# Side-chain swaps in a nanobody against an Xre-like antitoxin protein

The target is an antitoxin Xre-like helix-turn-helix domain-containing protein from *Leisingera* sp.: MTVDEDELRAIMGAVQRLFALWQLTDEQSAVLLGVTEKTWVRFRSGDHDGPIAADIWKRAANLLSIHASLQVLIGKPQCLKWIHRPNSAPMFAGQSALNTMIDGGLPAIERVKEYLQAELAQ

The starting binder is a 117-residue nanobody (VHH): QVQLQESGGGLVQPGGSLRLSCAASGSISYFLDMGWYRQAPGKQREPVAISQLFGPPQYAEPVKGRFTISRDNAQNKVYLQMNSLKPEDTAVYYCWLLIIDELYASWGQGTQVTVSS

In silico complex, binder last:
């Protein structure tokens, strides 16, 4: 699947705003997107005209989908707090979803998205 | 602000087909995820079909093989083709979409689908 440059720019800008709402540090943000902290700081300052690897924008898109699912499941403002809370569900095993995703990268981000979509089914 | 309007619901016999449409209006740049949910009387809202930006569509188990989600980004529309309808599909069907710029899912007002002899 191809994503045009304007769509990609919109996705990356939206994830920047999401990370601010989630109150992530620059270190957490960089790890979650799979970039260096230096690259994240340039991105956050508006310097993101270079090519962006598919892994990075897939992470961004999946994180935005996670946020959308949370808004449906639990609404504002709780949708912004959920990713920080320890979670006893088996896939989190007492870790927060945020730490699960930081530790597991894109596959973990995809699993969290799938978990939330399954919760919507219930 | 984005507003969603569902259409295409109605009364149909078992085995029949319906095509739901959802039109989005307002300031829209790009869609990320889109979907259809339904709520039967006395039950919780449940997902039916989700169109993802990356990857294949996802369908709830009871509708797999019978329902098809599609999207028309140029016209800001999402569709749900419903074939081989069963009485268990009777519900109010809601569309929703995530607008990248708003970090929000917007919901439609719903359209009634009734499958009955």
């Amino acid at each position: 699947m191809t994503v045009d440059e304007d769509e990609l720019r919109a996705i990356m800008g939206a994830v920047q705003r999401l990370f601010a709402l989630w109150q992530l540090t620059d270190e957490q943000s960089a790890v979650l997107l799979g970039v260096t902290e230096k690259t994240w700081v340039r991105f956050r300052s508006g310097d993101h005209d270079g090519p962006i690897a598919a892994d990075i924008w897939k992470r961004a898109a999946n994180l935005l989908s996670i946020h959308a699912s949370l808004q449906v499941l639990i609404g504002k403002p709780q949708c912004l707090k959920w990713i920080h809370r320890p979670n006893s569900a088996p896939m989190f095993a007492g870790q927060s979803a945020l730490n699960t995703m930081i530790d597991g990268g894109l596959p973990a981000i995809e699993r969290v998205k799938e978990y939330l979509q399954a919760e919507l089914a219930q | 602000q984005v507003q969603l309007q569902e259409s295409g619901g109605g009364l149909v016999q078992p085995g029949g087909s319906l095509r739901l449409s959802c039109a989005a209006s307002g300031s829209i740049s790009y869609f990320l995820d889109m979907g259809w949910y339904r709520q039967a009387p006395g039950k919780q809202r449940e997902p039916v079909a989700i169109s993802q930006l990356f990857g294949p569509p996802q369908y709830a188990e009871p509708v797999k093989g019978r329902f098809t989600i599609s999207r028309d980004n140029a016209q800001n529309k999402v569709y749900l083709q419903m074939n081989s309808l069963k009485p268990e599909d009777t519900a109010v069907y809601y569309c929703w979409l995530l607008i990248i710029d708003e970090l929000y899912a917007s919901w439609g007002q719903g359209t009634q689908v009734t499958v009955s002899s």

The site is mostly helical, with nonpolar target residues such as Leu18, Ala61, Leu64, Ala68 and Val72 among charged and polar ones. Numbering runs sequentially along each chain and follows no antibody scheme. All structures and binding outcomes are computed, not measured. Each mutant is built from, and compared with, the working design, the best one so far.

## 1. I50E and F54K

In the binder's CDR2 loop, Ile50 grazes target Gln117, while Phe54 rests on target Met1, Val3 and Ala61. The predicted effect of I50E with F54K on binding is detrimental. The mutant has no reliable pose, so its contacts are unknown. Charges may suit these hydrophobic positions poorly, but neither swap can be blamed alone.

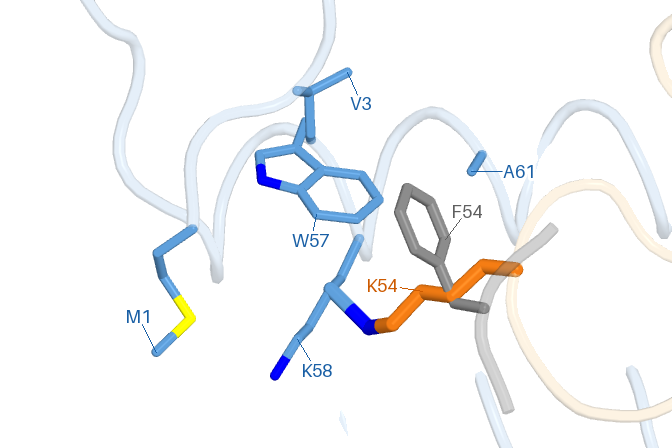
F54K near target Met1, Val3 and Ala61, with the old side chain gray, the new one orange and target residues blue. Each close-up shows one of several predicted models, with close polar atoms joined by dashes; only those that persist from model to model count as bonds in the text.

## 2. A105L

Ala105, in CDR3, only brushes target Gln71. In the A105L mutant, modelled recognition of the target is better, and the swap is kept. Leu105 lies against target Ala68, Gln71 and Val72, and its backbone hydrogen-bonds to Gln71. The longer side chain probably covers helix surface that alanine cannot reach.

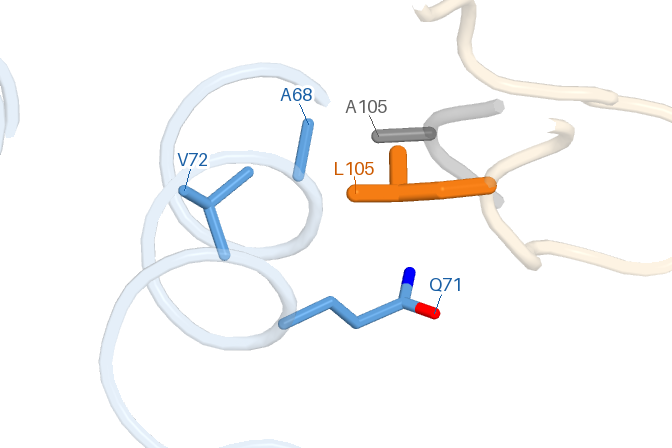
A105L beside target Ala68, Gln71 and Val72.

## 3. L103F and L105N

Both swaps fall in CDR3, where Leu103 touches target Arg17, Leu18 and Leu21, and Leu105 covers target Ala68, Gln71 and Val72. This mutant is expected to bind less tightly than the working design. Phe103 shifts toward target Leu64, losing Arg17, Leu21 and a backbone bond to His67. Asn105 bonds to the backbone of target Ala68 but releases Gln71. Either disruption could be responsible.

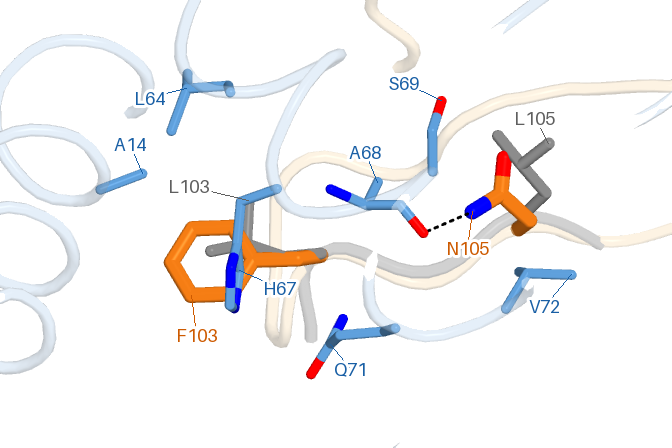
L103F and L105N near target Leu64, His67, Ala68 and Gln71, with the old binder overlaid on the new pose.

## 4. Y30E and L53F

Tyr30 in CDR1 contacts target Asp6, Glu7 and Ala10, while Leu53 in CDR2 meets target Met1 and Glu7. The pair's computed effect on binding is neutral, and neither swap is kept. Glu30 retains only target Glu7. Phe53 adds target Val3 and Ile11, but binder Phe54 leaves Val3 and Ala61, so gains and losses may cancel.

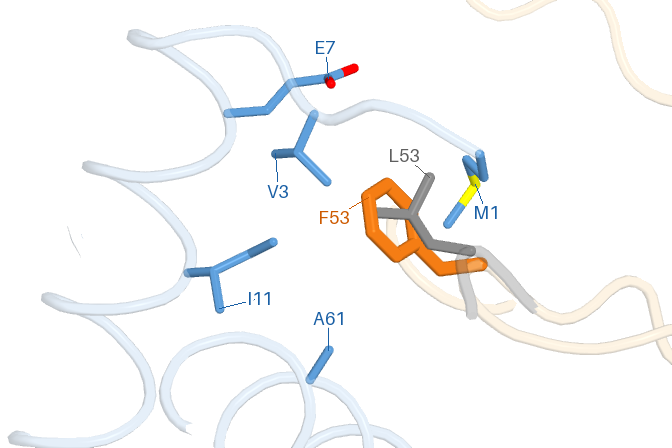
L53F among target Met1, Val3, Glu7 and Ile11.

## 5. L98I

Leu98 in CDR3 sits against target Leu64 and Ala68. With L98I, predicted recognition is poorer. Ile98 keeps Ala68 but no longer reaches Leu64. Both side chains are hydrophobic and alike in size, so branching nearer the backbone probably spoils the fit.

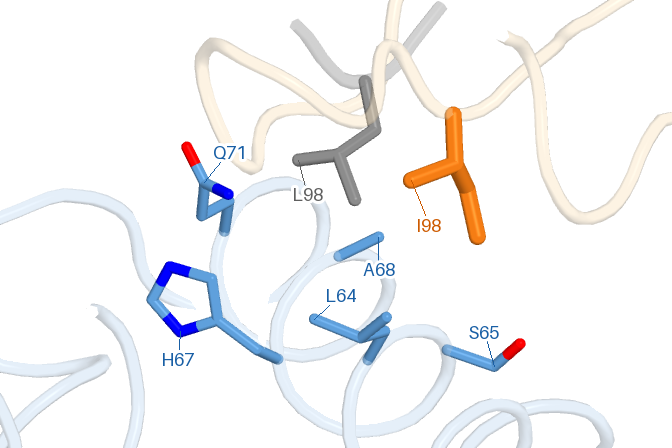
L98I facing target Leu64 and Ala68.

## 6. Y30I and Y104E

Binder Tyr30 lies along target Asp6, Glu7 and Ala10, while Tyr104 in CDR3 skims target Gln71 and Lys76. The double mutant is predicted to bind more tightly and becomes the working design. Glu104 forms a salt bridge with target Lys76, and Ile30 keeps only target Glu7. The charge pair is a plausible cause, although neither swap is tested alone.

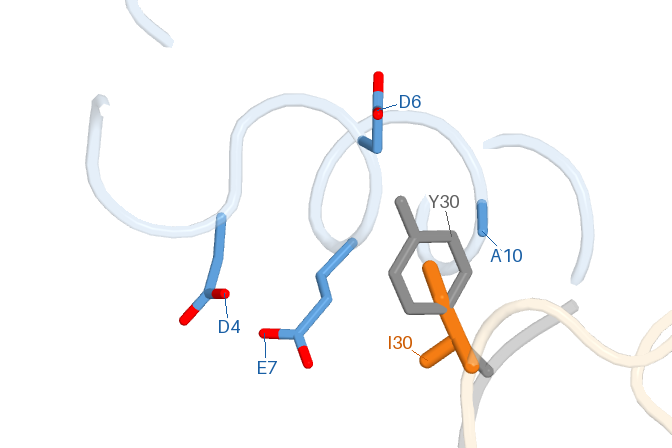
Y30I near target Asp6, Glu7 and Ala10.

## 7. Q58R

Gln58 in CDR2 leans on target Gln117. The modelled effect of Q58R on binding is neutral, leaving the working design unchanged. Arg58 touches the same residue and forms no salt bridge, so its charge appears to add little.

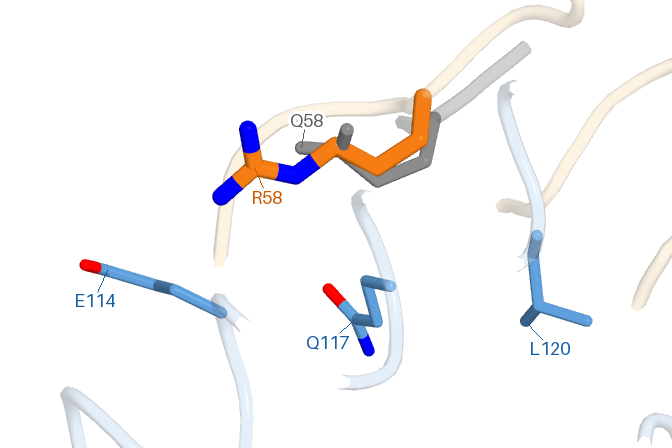
Q58R with target Glu114, Gln117 and Leu120.

## 8. L98W and L103T

In CDR3, Leu98 now contacts target Ala68, and Leu103 nestles against target Arg17, Leu18 and Leu21. With both swapped, computed recognition is poorer. Trp98 adds target Leu64 and His67, but Thr103 keeps only target Leu21 and loses its backbone bonds to His67 and Gln71. Threonine may be too short and polar, though the bulky tryptophan could also contribute.

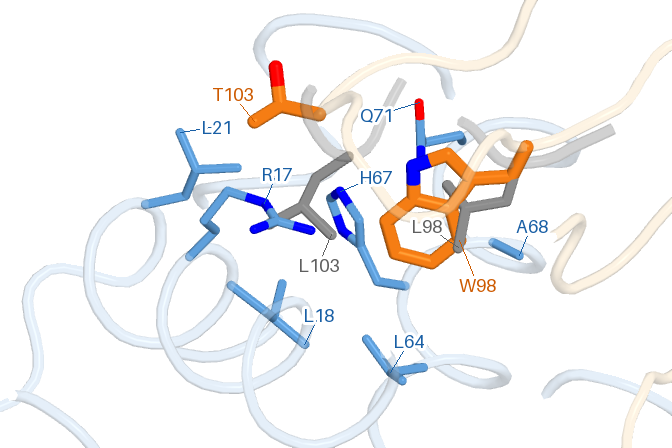
L98W and L103T near target Arg17, Leu21, Leu64 and His67.

## 9. L103K

Besides covering target Arg17, Leu18 and Leu21, binder Leu103 bonds through its backbone to target His67 and Gln71. Taken alone, L103K is expected to weaken binding greatly. No dependable pose emerges. Lysine would presumably bring a positive charge onto a hydrophobic patch, right beside the positive Arg17.

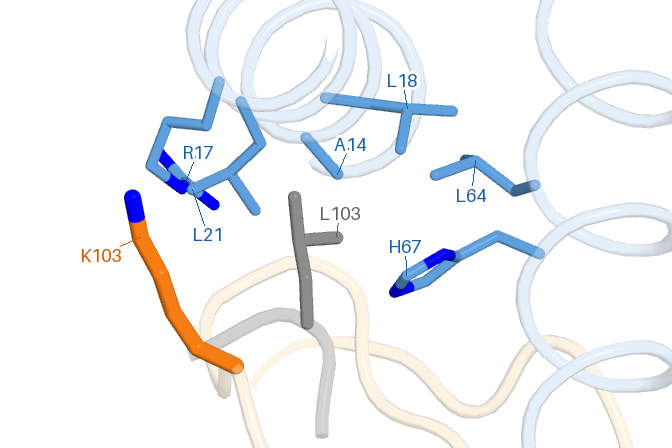
L103K overlaid on the earlier design's pose, near target Arg17, Leu18 and Leu21.

## 10. I100L

Ile100 in CDR3 touches target Ala14, and its backbone bonds to target Arg17. The predicted effect of I100L on binding is neutral, and it is not adopted. Leu100 preserves both interactions and adds target Ala10 and Leu64, while binder Gln58 leaves target Gln117. This position seems to accept either shape.

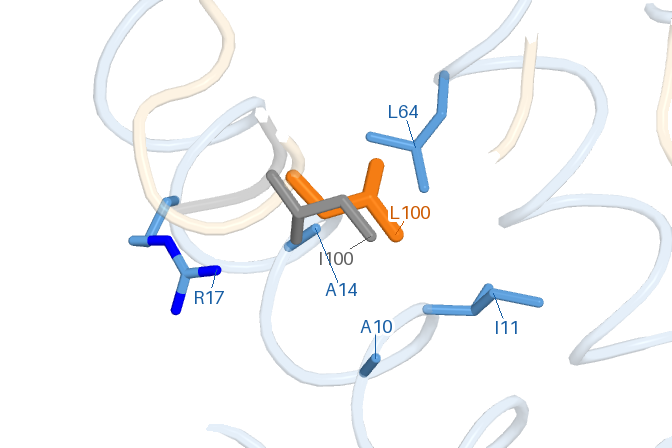
I100L beside target Ala10, Ala14, Arg17 and Leu64.

## 11. L105W

Binder Leu105 spans target Ala68, Gln71 and Val72. In the L105W mutant, modelled recognition is far poorer. Trp105 bonds to the backbone of Ala68 but loses both its packing and its backbone bond with Gln71, as asparagine does in mutant 3. Leucine's shape may be what keeps this stretch of CDR3 seated.

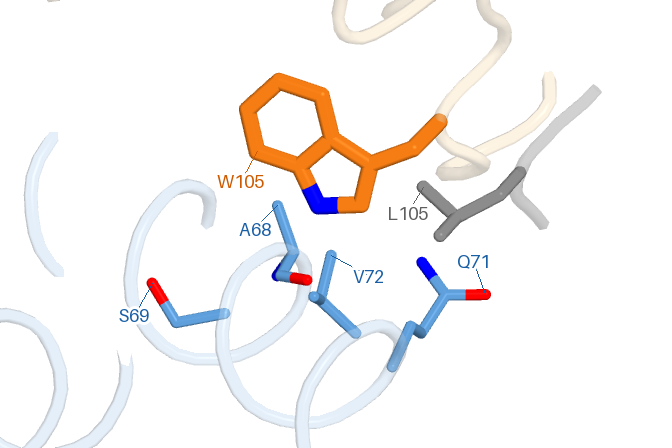
L105W against target Ala68, Gln71 and Val72.

## 12. F54L

Phe54 in CDR2 now rests on target Trp57 and Ala61, with its backbone bonded to target Lys113. On its own, F54L is predicted to tighten binding, and it joins the working design. Leu54 holds these contacts and adds target Lys58, suggesting that a smaller hydrophobic group fits this helix better than a flat ring.

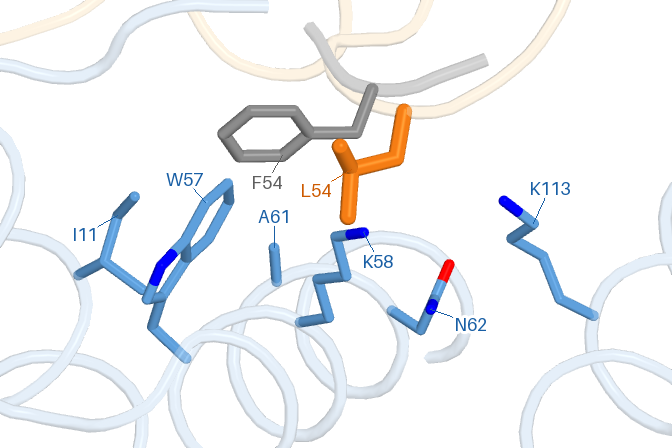
F54L near target Trp57, Lys58, Ala61 and Lys113.

## 13. G55N

Gly55 in CDR2 makes no lasting contact with the target. The computed effect of G55N on binding is strongly detrimental. Asn55 hydrogen-bonds to target Lys113, while the backbone of binder Leu54 loses its bond to that lysine. Asparagine may compete for Lys113 or distort a turn that needs glycine's flexibility.

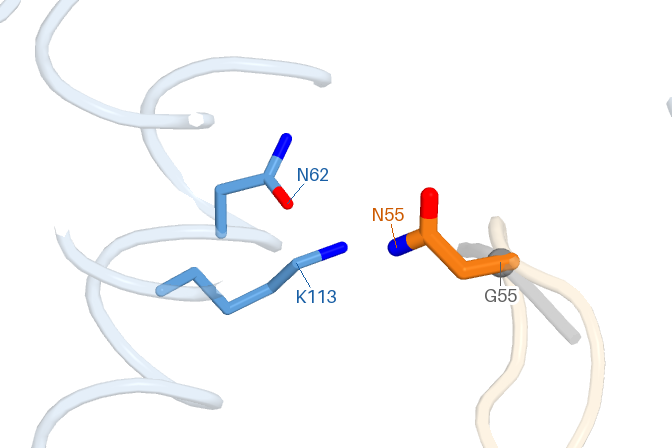
G55N beside target Asn62 and Lys113.

## 14. D33A and Q58R

Asp33 in CDR1 hydrogen-bonds to target Ser65 and touches Ala68, while binder Gln58 meets target Gln117. Predicted recognition is better in this mutant, and both swaps are carried forward. Ala33 and Arg58 make only glancing contacts, but binder Leu32 gains target Ala61 and Ser65. Since Q58R alone is neutral in an earlier background, D33A is the likelier cause, perhaps because it avoids partly burying a charge.

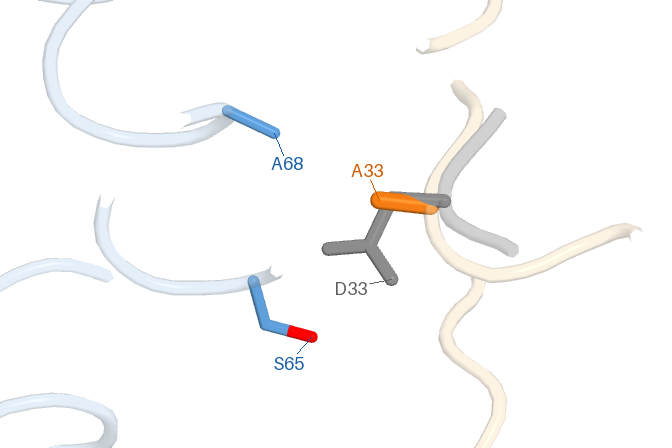
D33A facing target Ser65 and Ala68.

## 15. L32K

Leu32 in CDR1 lies on target Ala61, Leu64 and Ser65. The L32K mutant is expected to bind far less tightly than the working design. Lys32 trades those contacts for a salt bridge with target Glu7, and binder Ile30 loses target Ile11. The charge pair apparently cannot repay the lost packing.

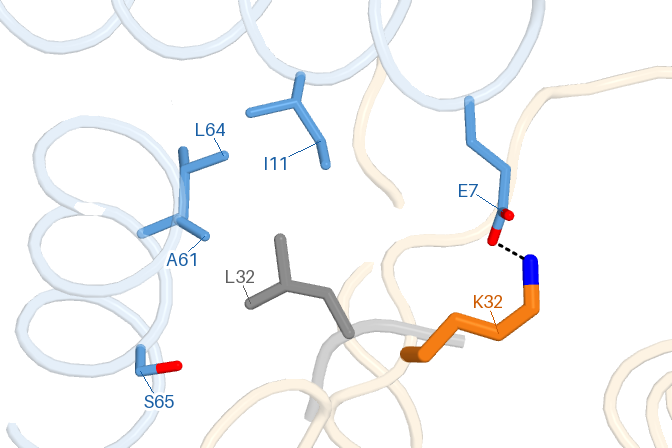
L32K among target Glu7, Ala61, Leu64 and Ser65.

## 16. Y59F

Tyr59 in CDR2 scarcely reaches target Ala121. The modelled effect of Y59F on binding is neutral, so tyrosine stays. Phe59 is just as peripheral, which suggests that the hydroxyl matters little to the interface.

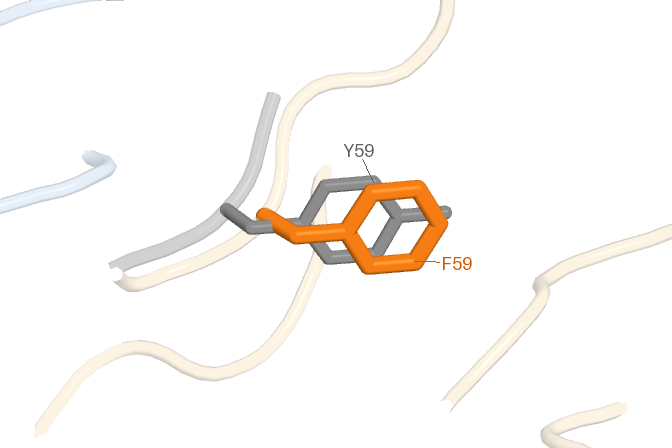
Y59F, with no target residue close enough to draw.

## 17. W96V

Trp96, at the base of CDR3, contacts target Val72. In the W96V mutant, computed recognition is far poorer. Val96 makes no stable contact, binder Leu32 loses target Ser65, and binder Leu103 loses target Leu21, although binder Arg58 gains a salt bridge with target Glu114. The large ring probably both reaches the target and supports nearby loops.

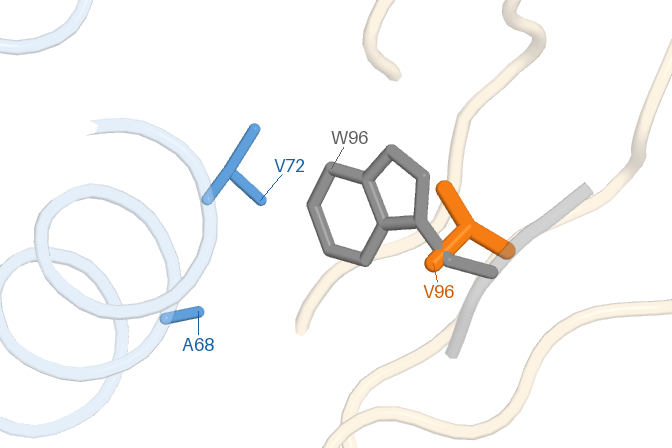
W96V near target Ala68 and Val72.

## The final design

The best design is mutant 14, which carries Y30I, D33A, F54L, Q58R, Y104E and A105L. Its interface is modelled with confidence, and it is predicted to bind far better than the starting nanobody.

Final sequence: QVQLQESGGGLVQPGGSLRLSCAASGSISIFLAMGWYRQAPGKQREPVAISQLLGPPRYAEPVKGRFTISRDNAQNKVYLQMNSLKPEDTAVYYCWLLIIDELELSWGQGTQVTVSS

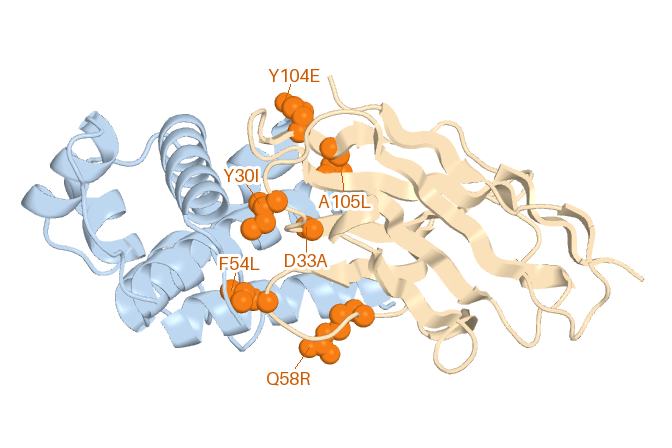
The final complex, with the target pale blue, the binder pale orange and side chains that differ from the start as orange spheres.

## What this target wants from a binder

The predictions favor closely fitted hydrophobic side chains along the target's helices. In CDR3, that means Leu103 on target Leu18 and Leu21, Leu98 on target Leu64 and Ala68, and both Leu105 and the large Trp96 on target Val72. Binder Leu32 and Leu54 extend this surface around target Ala61, and position 100 accepts isoleucine or leucine.

They also favor keeping the binder's backbone bonds to target Arg17, His67, Gln71 and Lys113, with glycine at binder position 55. A small, uncharged residue at binder position 33 and a glutamate at 104, facing target Lys76, look useful, though each is seen only in a paired swap.

The changes to avoid are lysine at binder positions 32 and 103, isoleucine at 98, tryptophan at 105, valine at 96 and asparagine at 55. In these models, a new hydrogen bond or salt bridge is a poor trade for established packing or backbone bonds.